The target is a cytidyltransferase-like domain-containing protein from Bacteria candidate phyla, possibly a single domain of it: MHEYNKVKDFVLDCHKKHKKVVFTHGVFDLFHKGHLETLNESKTFGNILIVGVDSDRLVKNLKGLSRPIINDIDRLEVVENIKVVDISFILKPSGKEIGNLHEYFKSLYKYLQVDIVTSGNPSEYCIDQQSICDELGIEYRLAGEKVVETTTDIIERIKAN

The starting design is a 63-residue minibinder: MTEEEVKELEKEVRERFKDMVTPNTMELLLQMLRYFVKSGYTSEKILEKLEDMAERAKKRREQ

Structure prediction before any mutation:
């Protein structure tokens, strides 16, 4: 987790200033309105929003070899320029860590010491994220008003045309 | 869906899954329910999705 030292130091400094830190993470590929709604609502839950962007390697493990469409550095640059995002960084689990993402995220949340974790699109992964947060005493919340057209939906519509 | 229809669906979700999930997970399922309602899913589709999630939560606790 030492690779995230600058993010941890930022969170610790926020706590010294009595600021509540919200953490969300995801792919953010083909950035769309659903992503924006998640980030905007996440920011309302605290003072500071930090965002983890999944590395290309992590996305290929989660979504298959044809994904992501946009590489992680470019996805990060888009996210870091969203108005409500205070800092962003790339999540780079190793090959071993990808084999046990539950322990990776548990270690990550514990290391960063964030106050609230949010997720946008309801999925089976939300159950595991809530379990980690419950164990660590971190508040877990869904963020975003509704499910809108997803990255997968966009890709399938393009392919069908 | 009307708010009355949503409240009836919430009641059914609480009854159907109360013995499968913890109270904290039940609150998450009810939050997901409202997301799916606002996204335009039918009651039947919402129940299908929430049942899958409840079964995952039960399996996770048994490990």
């Amino acid at each position: 987790m030492h690779e995230y030292n600058k993010v941890k130091d930022f969170v610790l400094d926020c706590h010294k200033k009595h600021k509540k830190v919200v953490f969300t993470h995801g792919v953010f590929d083909l950035f769309h309105k659903g992503h924006l709604e998640t980030l905007n609502e996440s920011k309302t839950f605290g003072n500071i929003l930090i965002v983890g962007v999944d590395s290309d390697r992590l996305v290929k493990n989660l979504k298959g070899l044809s994904r992501p469409i946009i590489n992680d550095i470019d996805r990060l640059e888009v996210v870091e320029n969203i108005k409500v995002v205070d800092i962003s960084f790339i999540l780079k689990p190793s090959g071993k860590e990808i084999g046990n993402l539950h322990e990776y995220f548990k270690s990550l949340y514990k290391y960063l010491q964030v106050d609230i974790v949010t997720s946008g699109n309801p999925s089976e992964y939300c159950i595991d994220q809530q379990s980690i947060c419950d164990e660590l005493g971190i508040e877990y919340r869904l963020a975003g008003e509704k499910v809108v057209e997803t990255t997968t939906d966009i890709i399938e519509r393009i392919k069908a045309n | 869906m009307t708010e009355e229809e949503v409240k009836e669906l919430e009641k059914e979700v609480r009854e159907r899954f109360k013995d499968m999930v913890t109270p904290n997970t039940m609150e998450l399922l009810l939050q997901m329910l409202r997301y799916f309602v606002k996204s335009g899913y039918t009651s039947e589709k919402i129940l299908e999705k929430l049942e899958d999630m409840a079964e995952r939560a039960k399996k996770r606790r048994e490990q």

The site comprises a target helix from E124 to D134, nearby H102, a strand from Y140 to L142, and two loops, G120 to S123 and A143 to V147. The binder meets it with helices 2 and 3. None of these binders has been made or tested, so all structures and binding effects are predictions.

The first candidate has L to P at position 28 and S to K at position 39. Predicted binding verdict: worsened. In the starting design, L28 rests against the target's Q130, Y140 and L142, and S39 against its V147. The variant cannot be placed reliably. Proline may disrupt helix 2, though the lysine could also contribute.

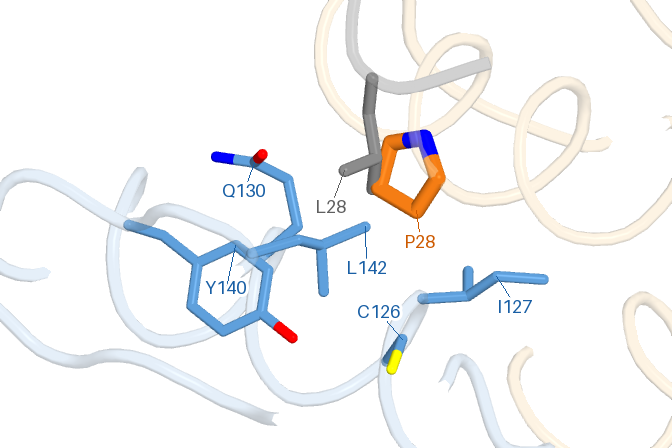
L to P at position 28 beside target Q130, Y140 and L142, with the old side chain gray, the new one orange and target residues blue. Dashes in these pictures mark polar contacts in a single prediction; the discussion ignores those that don't recur across predictions.

The variant with Y to K at position 35 and F to W at position 36 is predicted to gain a great deal of affinity. In helix 2, Y35 hydrogen-bonds to the backbone of target G144. K35 instead bonds to the backbone of G120 and A143, where carbonyl oxygens would suit its charged tip. W36 touches target P122, as F36 did. Both edits carry forward.

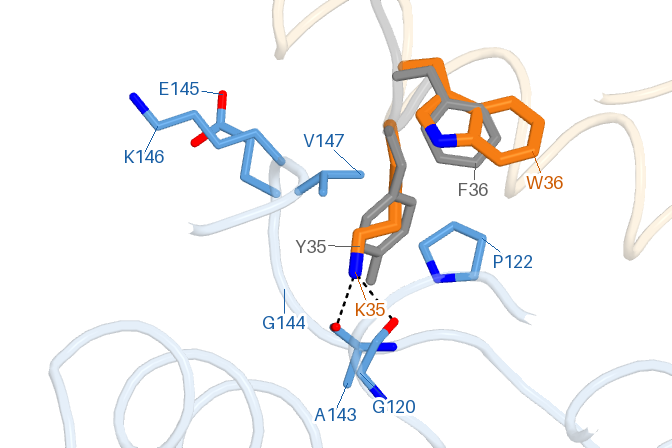
Y to K at position 35 and F to W at position 36, with target G120, P122 and A143 to V147.

Following K to E at position 38 and R to A at position 60, predicted affinity decreases sharply from that of the best design so far. Two salt bridges disappear, from K38 in helix 2 to target E145 and from R60 in helix 3 to target D128. These acidic partners probably favor positive charge, though the two losses cannot be weighed separately.

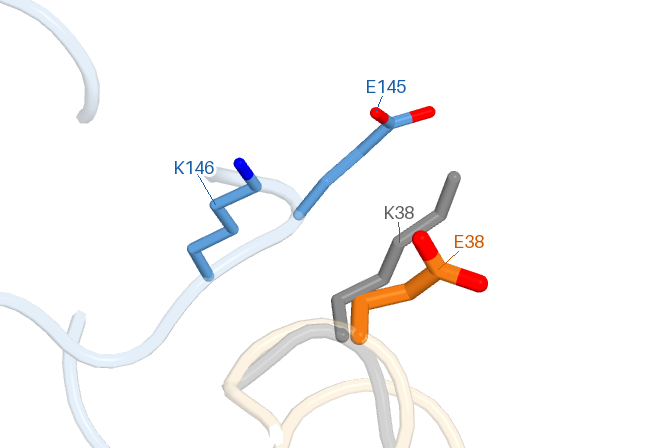
K to E at position 38, with target E145 and K146.

E to R at position 15, together with R to Y at position 56, is expected to strengthen the complex. Position 15, in helix 1, has no lasting target contact either way. In helix 3, Y56 gives up the arginine's salt bridge to target E124, but lies across E124, I127 and D128 and hydrogen-bonds to D128. That broader fit is the likelier cause. Both edits are kept.

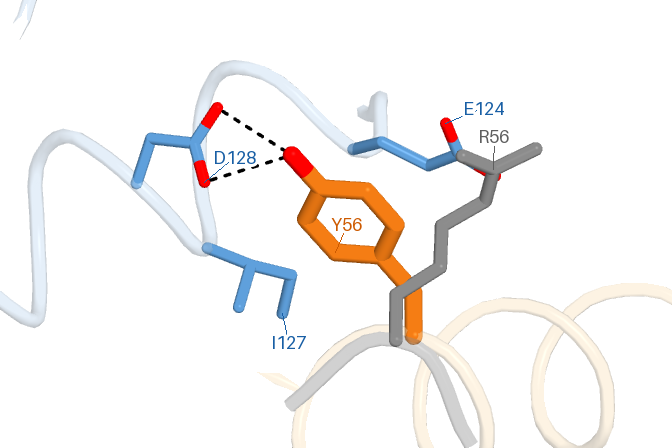
R to Y at position 56, with target E124, I127 and D128.

Were the binder to take on K to R at position 35 and Y to H at position 56, the predicted result would be a loss of binding. R35 bonds to the backbone of target A143 and G144 but misses G120. H56 keeps the hydrogen bond to target D128 with less surface contact. The binder's Q31 also lets go of target L142.

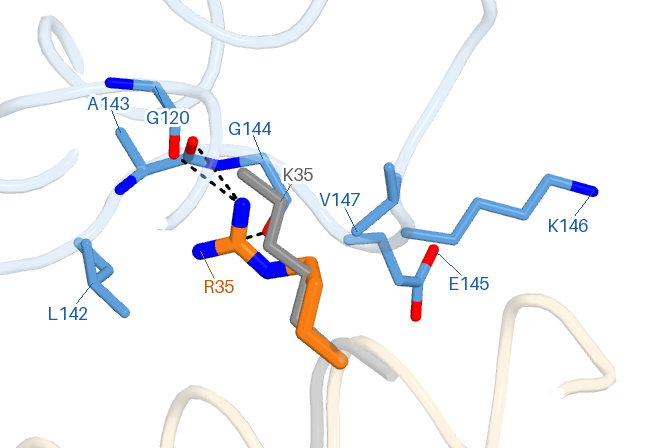
K to R at position 35, with target G120 and L142 to V147.

Another candidate has L to N at position 28 and Y to W at position 56. Predicted binding verdict: much worsened. L28 nestles among target C126, I127, Q130, Y140 and L142, whereas N28 makes only a hydrogen bond to the C126 backbone, probably a poor trade in a largely hydrophobic patch. W56 keeps the tyrosine's neighbors but loses its bond to target D128.

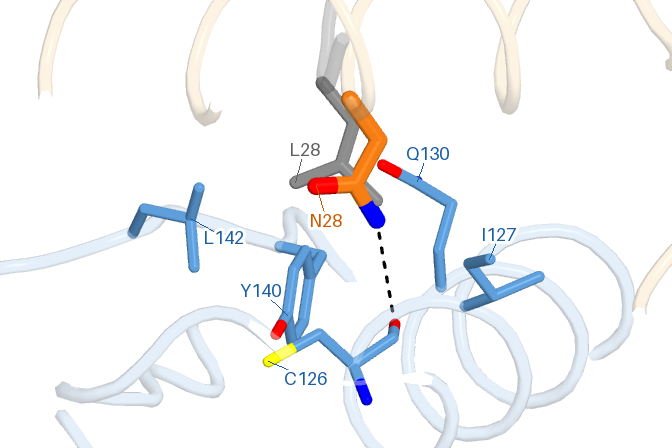
L to N at position 28, with target C126, I127, Q130, Y140 and L142.

The variant with N to R at position 24 and L to M at position 28 is predicted to lose affinity. R24, in helix 2, replaces a hydrogen bond to target D134 with a salt bridge. M28 stays hydrophobic but loses touch with target C126 and I127, which suggests that leucine's branched shape fits better.

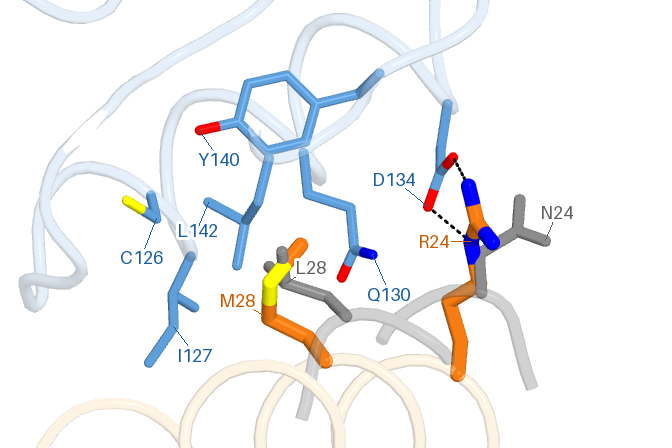
N to R at position 24 and L to M at position 28, with target C126, I127, Q130, D134, Y140 and L142.

After M to D at position 32 and Y to H at position 56, computed affinity falls steeply, and no dependable binding arrangement emerges. M32, in helix 2, normally covers target P122 and L142, where burying a charge would be costly. H56 appeared earlier in a variant that still had a defined pose, so the aspartate is the main suspect.

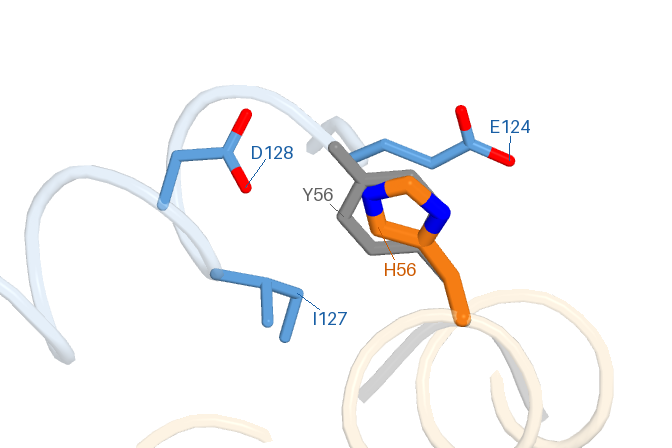
Y to H at position 56, laid onto the earlier design's pose, with target E124, I127 and D128.

M to K at position 32, paired with W to M at position 36, is expected to weaken the complex greatly. Again the binder's placement is uncertain. Both original side chains lean on target P122, so adding a charge and removing an aromatic ring may spoil the same nonpolar contact.

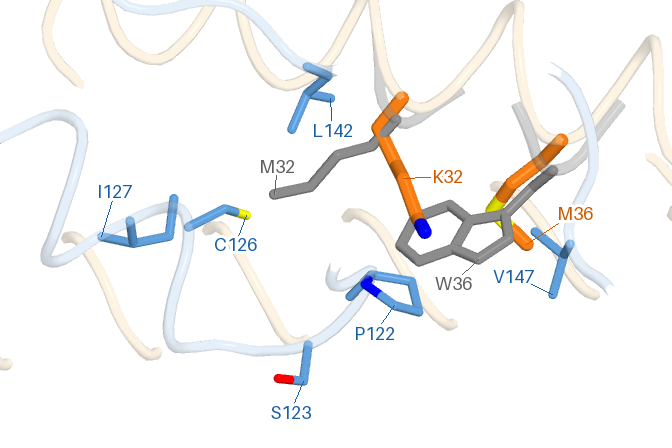
M to K at position 32 and W to M at position 36, with target P122, I127, L142 and neighbors.

With L to F at position 28 and W to R at position 36, the binder would suffer a large predicted loss of binding. F28 retains all the leucine's partners, while R36 only grazes target P122. Losing the ring against that proline is a plausible cause, though the bulkier F28 may also fit less well.

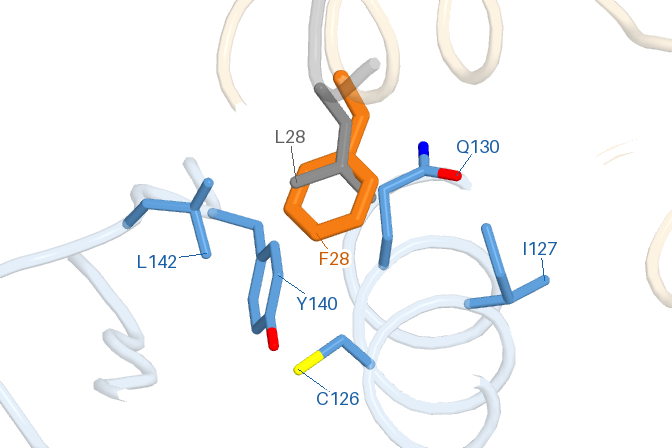
L to F at position 28, with target C126, I127, Q130, Y140 and L142.

Next come Y to F at position 56 and R to M at position 60. Predicted binding verdict: worsened. F56 lacks the hydroxyl and shifts from target I127 and D128 toward Y125. M60 touches target H102, Y125 and D128 but cannot form a salt bridge. The new contacts apparently fail to make up for both polar links to D128.

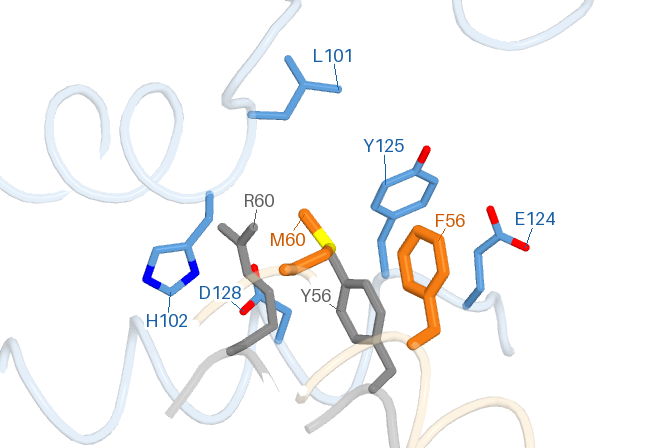
Y to F at position 56 and R to M at position 60, with the old binder laid onto the new pose, beside target H102, E124, Y125 and D128.

The variant with T to Q at position 25 is predicted to roughly keep the affinity of the best design so far. In helix 2, threonine and glutamine alike only skim target I127 and Q130, so the longer polar side chain seems to add little. The edit is not kept.

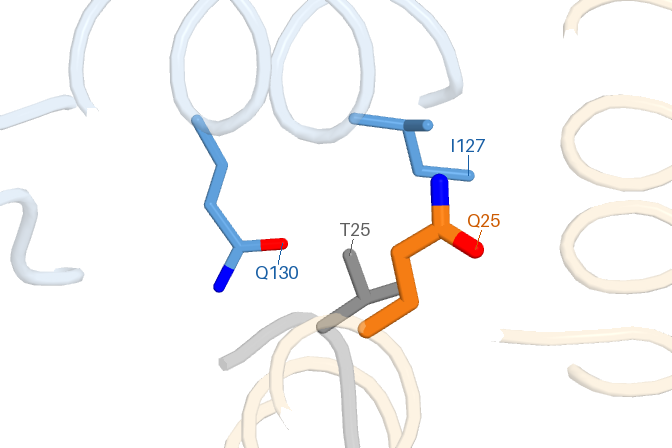
T to Q at position 25, with target I127 and Q130.

Following M to Y at position 32 and A to V at position 57, predicted affinity decreases greatly. Y32 keeps target P122 and L142 and adds a hydrogen bond to the S123 backbone, while V57, in helix 3, meets target I127 more fully. However, the binder's L28 loses target C126 and L142, and its Q31 loses a backbone bond to L142. The added bulk may push these neighbors away.

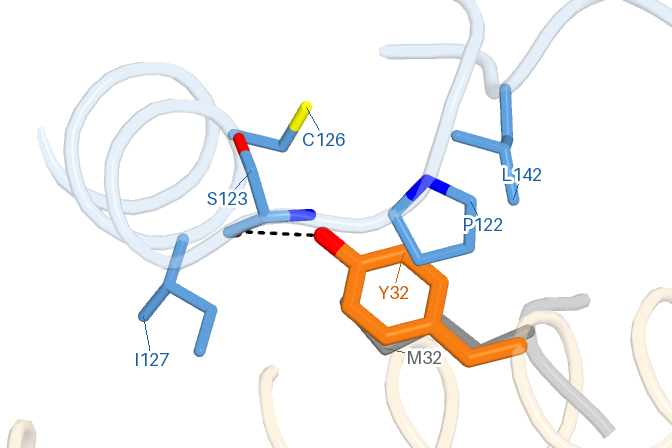
M to Y at position 32, with target P122, S123, C126, I127 and L142.

K to Q at position 35 is expected to weaken the complex considerably. Q35 hydrogen-bonds to the backbone of target E145 and K146 instead of G120 and A143. This lone edit shows that the lysine matters in the model, probably because its reach and charge suit the space between the two loops.

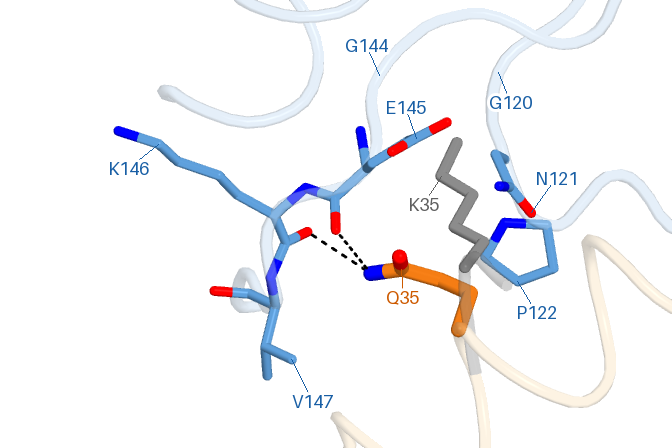
K to Q at position 35, with target G120 to P122 and G144 to V147.

Were the binder to take on K to R at position 38 and D to K at position 52, predicted binding would hardly change. R38 trades the salt bridge with target E145 for a bond to that residue's backbone, apparently a fair exchange. Position 52, in helix 3, makes no lasting contact. Neither edit is kept.

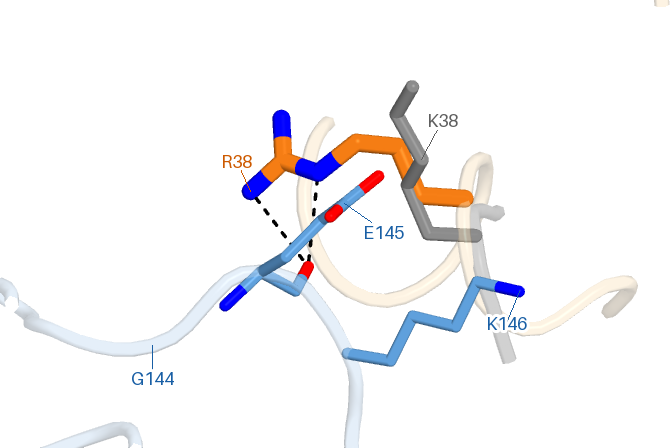
K to R at position 38, with target G144, E145 and K146.

Another candidate changes T to M at position 25. Predicted binding verdict: improved. M25 settles against target I127 and Q130, which threonine only brushed, and the binder's M32 now reaches I127 too. Since glutamine brought no gain, nonpolar character seems to matter along with length. The edit carries forward.

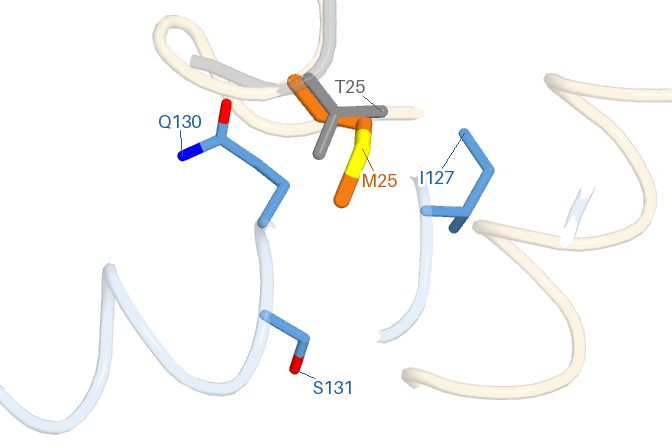
T to M at position 25, with target I127, Q130 and S131.

The variant with N to M at position 24 and M to G at position 25 is predicted to lose much affinity. M24 loses the hydrogen bond to target D134, and G25 leaves target I127 and Q130 almost untouched. Glycine may also destabilize helix 2.

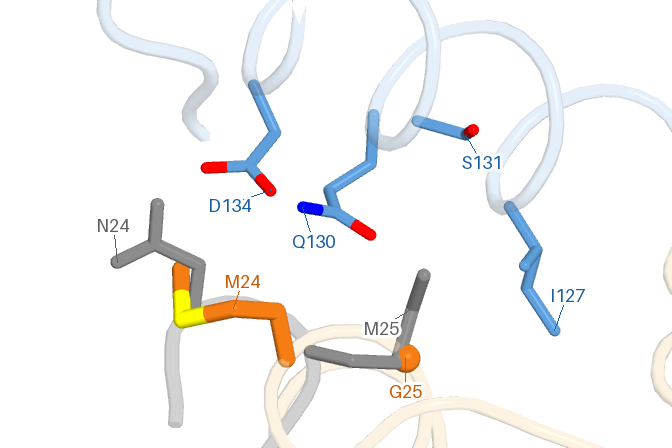
N to M at position 24 and M to G at position 25, with target I127, Q130, S131 and D134.

The best design overall carries R15, M25, K35, W36 and Y56. It has a confidently modelled interface and is predicted to bind far better than the start: MTEEEVKELEKEVRRRFKDMVTPNMMELLLQMLRKWVKSGYTSEKILEKLEDMAEYAKKRREQ

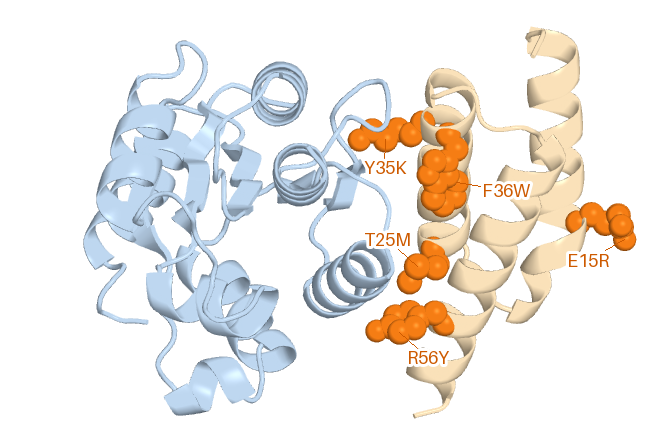
The final complex, with the target pale blue, the binder pale orange and side chains that differ from the start as orange spheres.

The predictions favor a nonpolar face on binder helix 2: M25 against target I127 and Q130, L28 in the patch around C126, Y140 and L142, and M32 and an aromatic residue at 36 over P122. Around it they favor polar anchors: K35 to the backbone of target G120 and A143, Q31 to that of L142, N24 to D134, K or R at 38 beside E145, and Y56 and R60 to D128.

They disfavor glutamine at 35 and, on evidence from paired edits, replacing L28, putting charge or extra bulk at 32, losing the ring at 36, placing glycine at 25 or an acid at 38, and removing the polar links to target D128.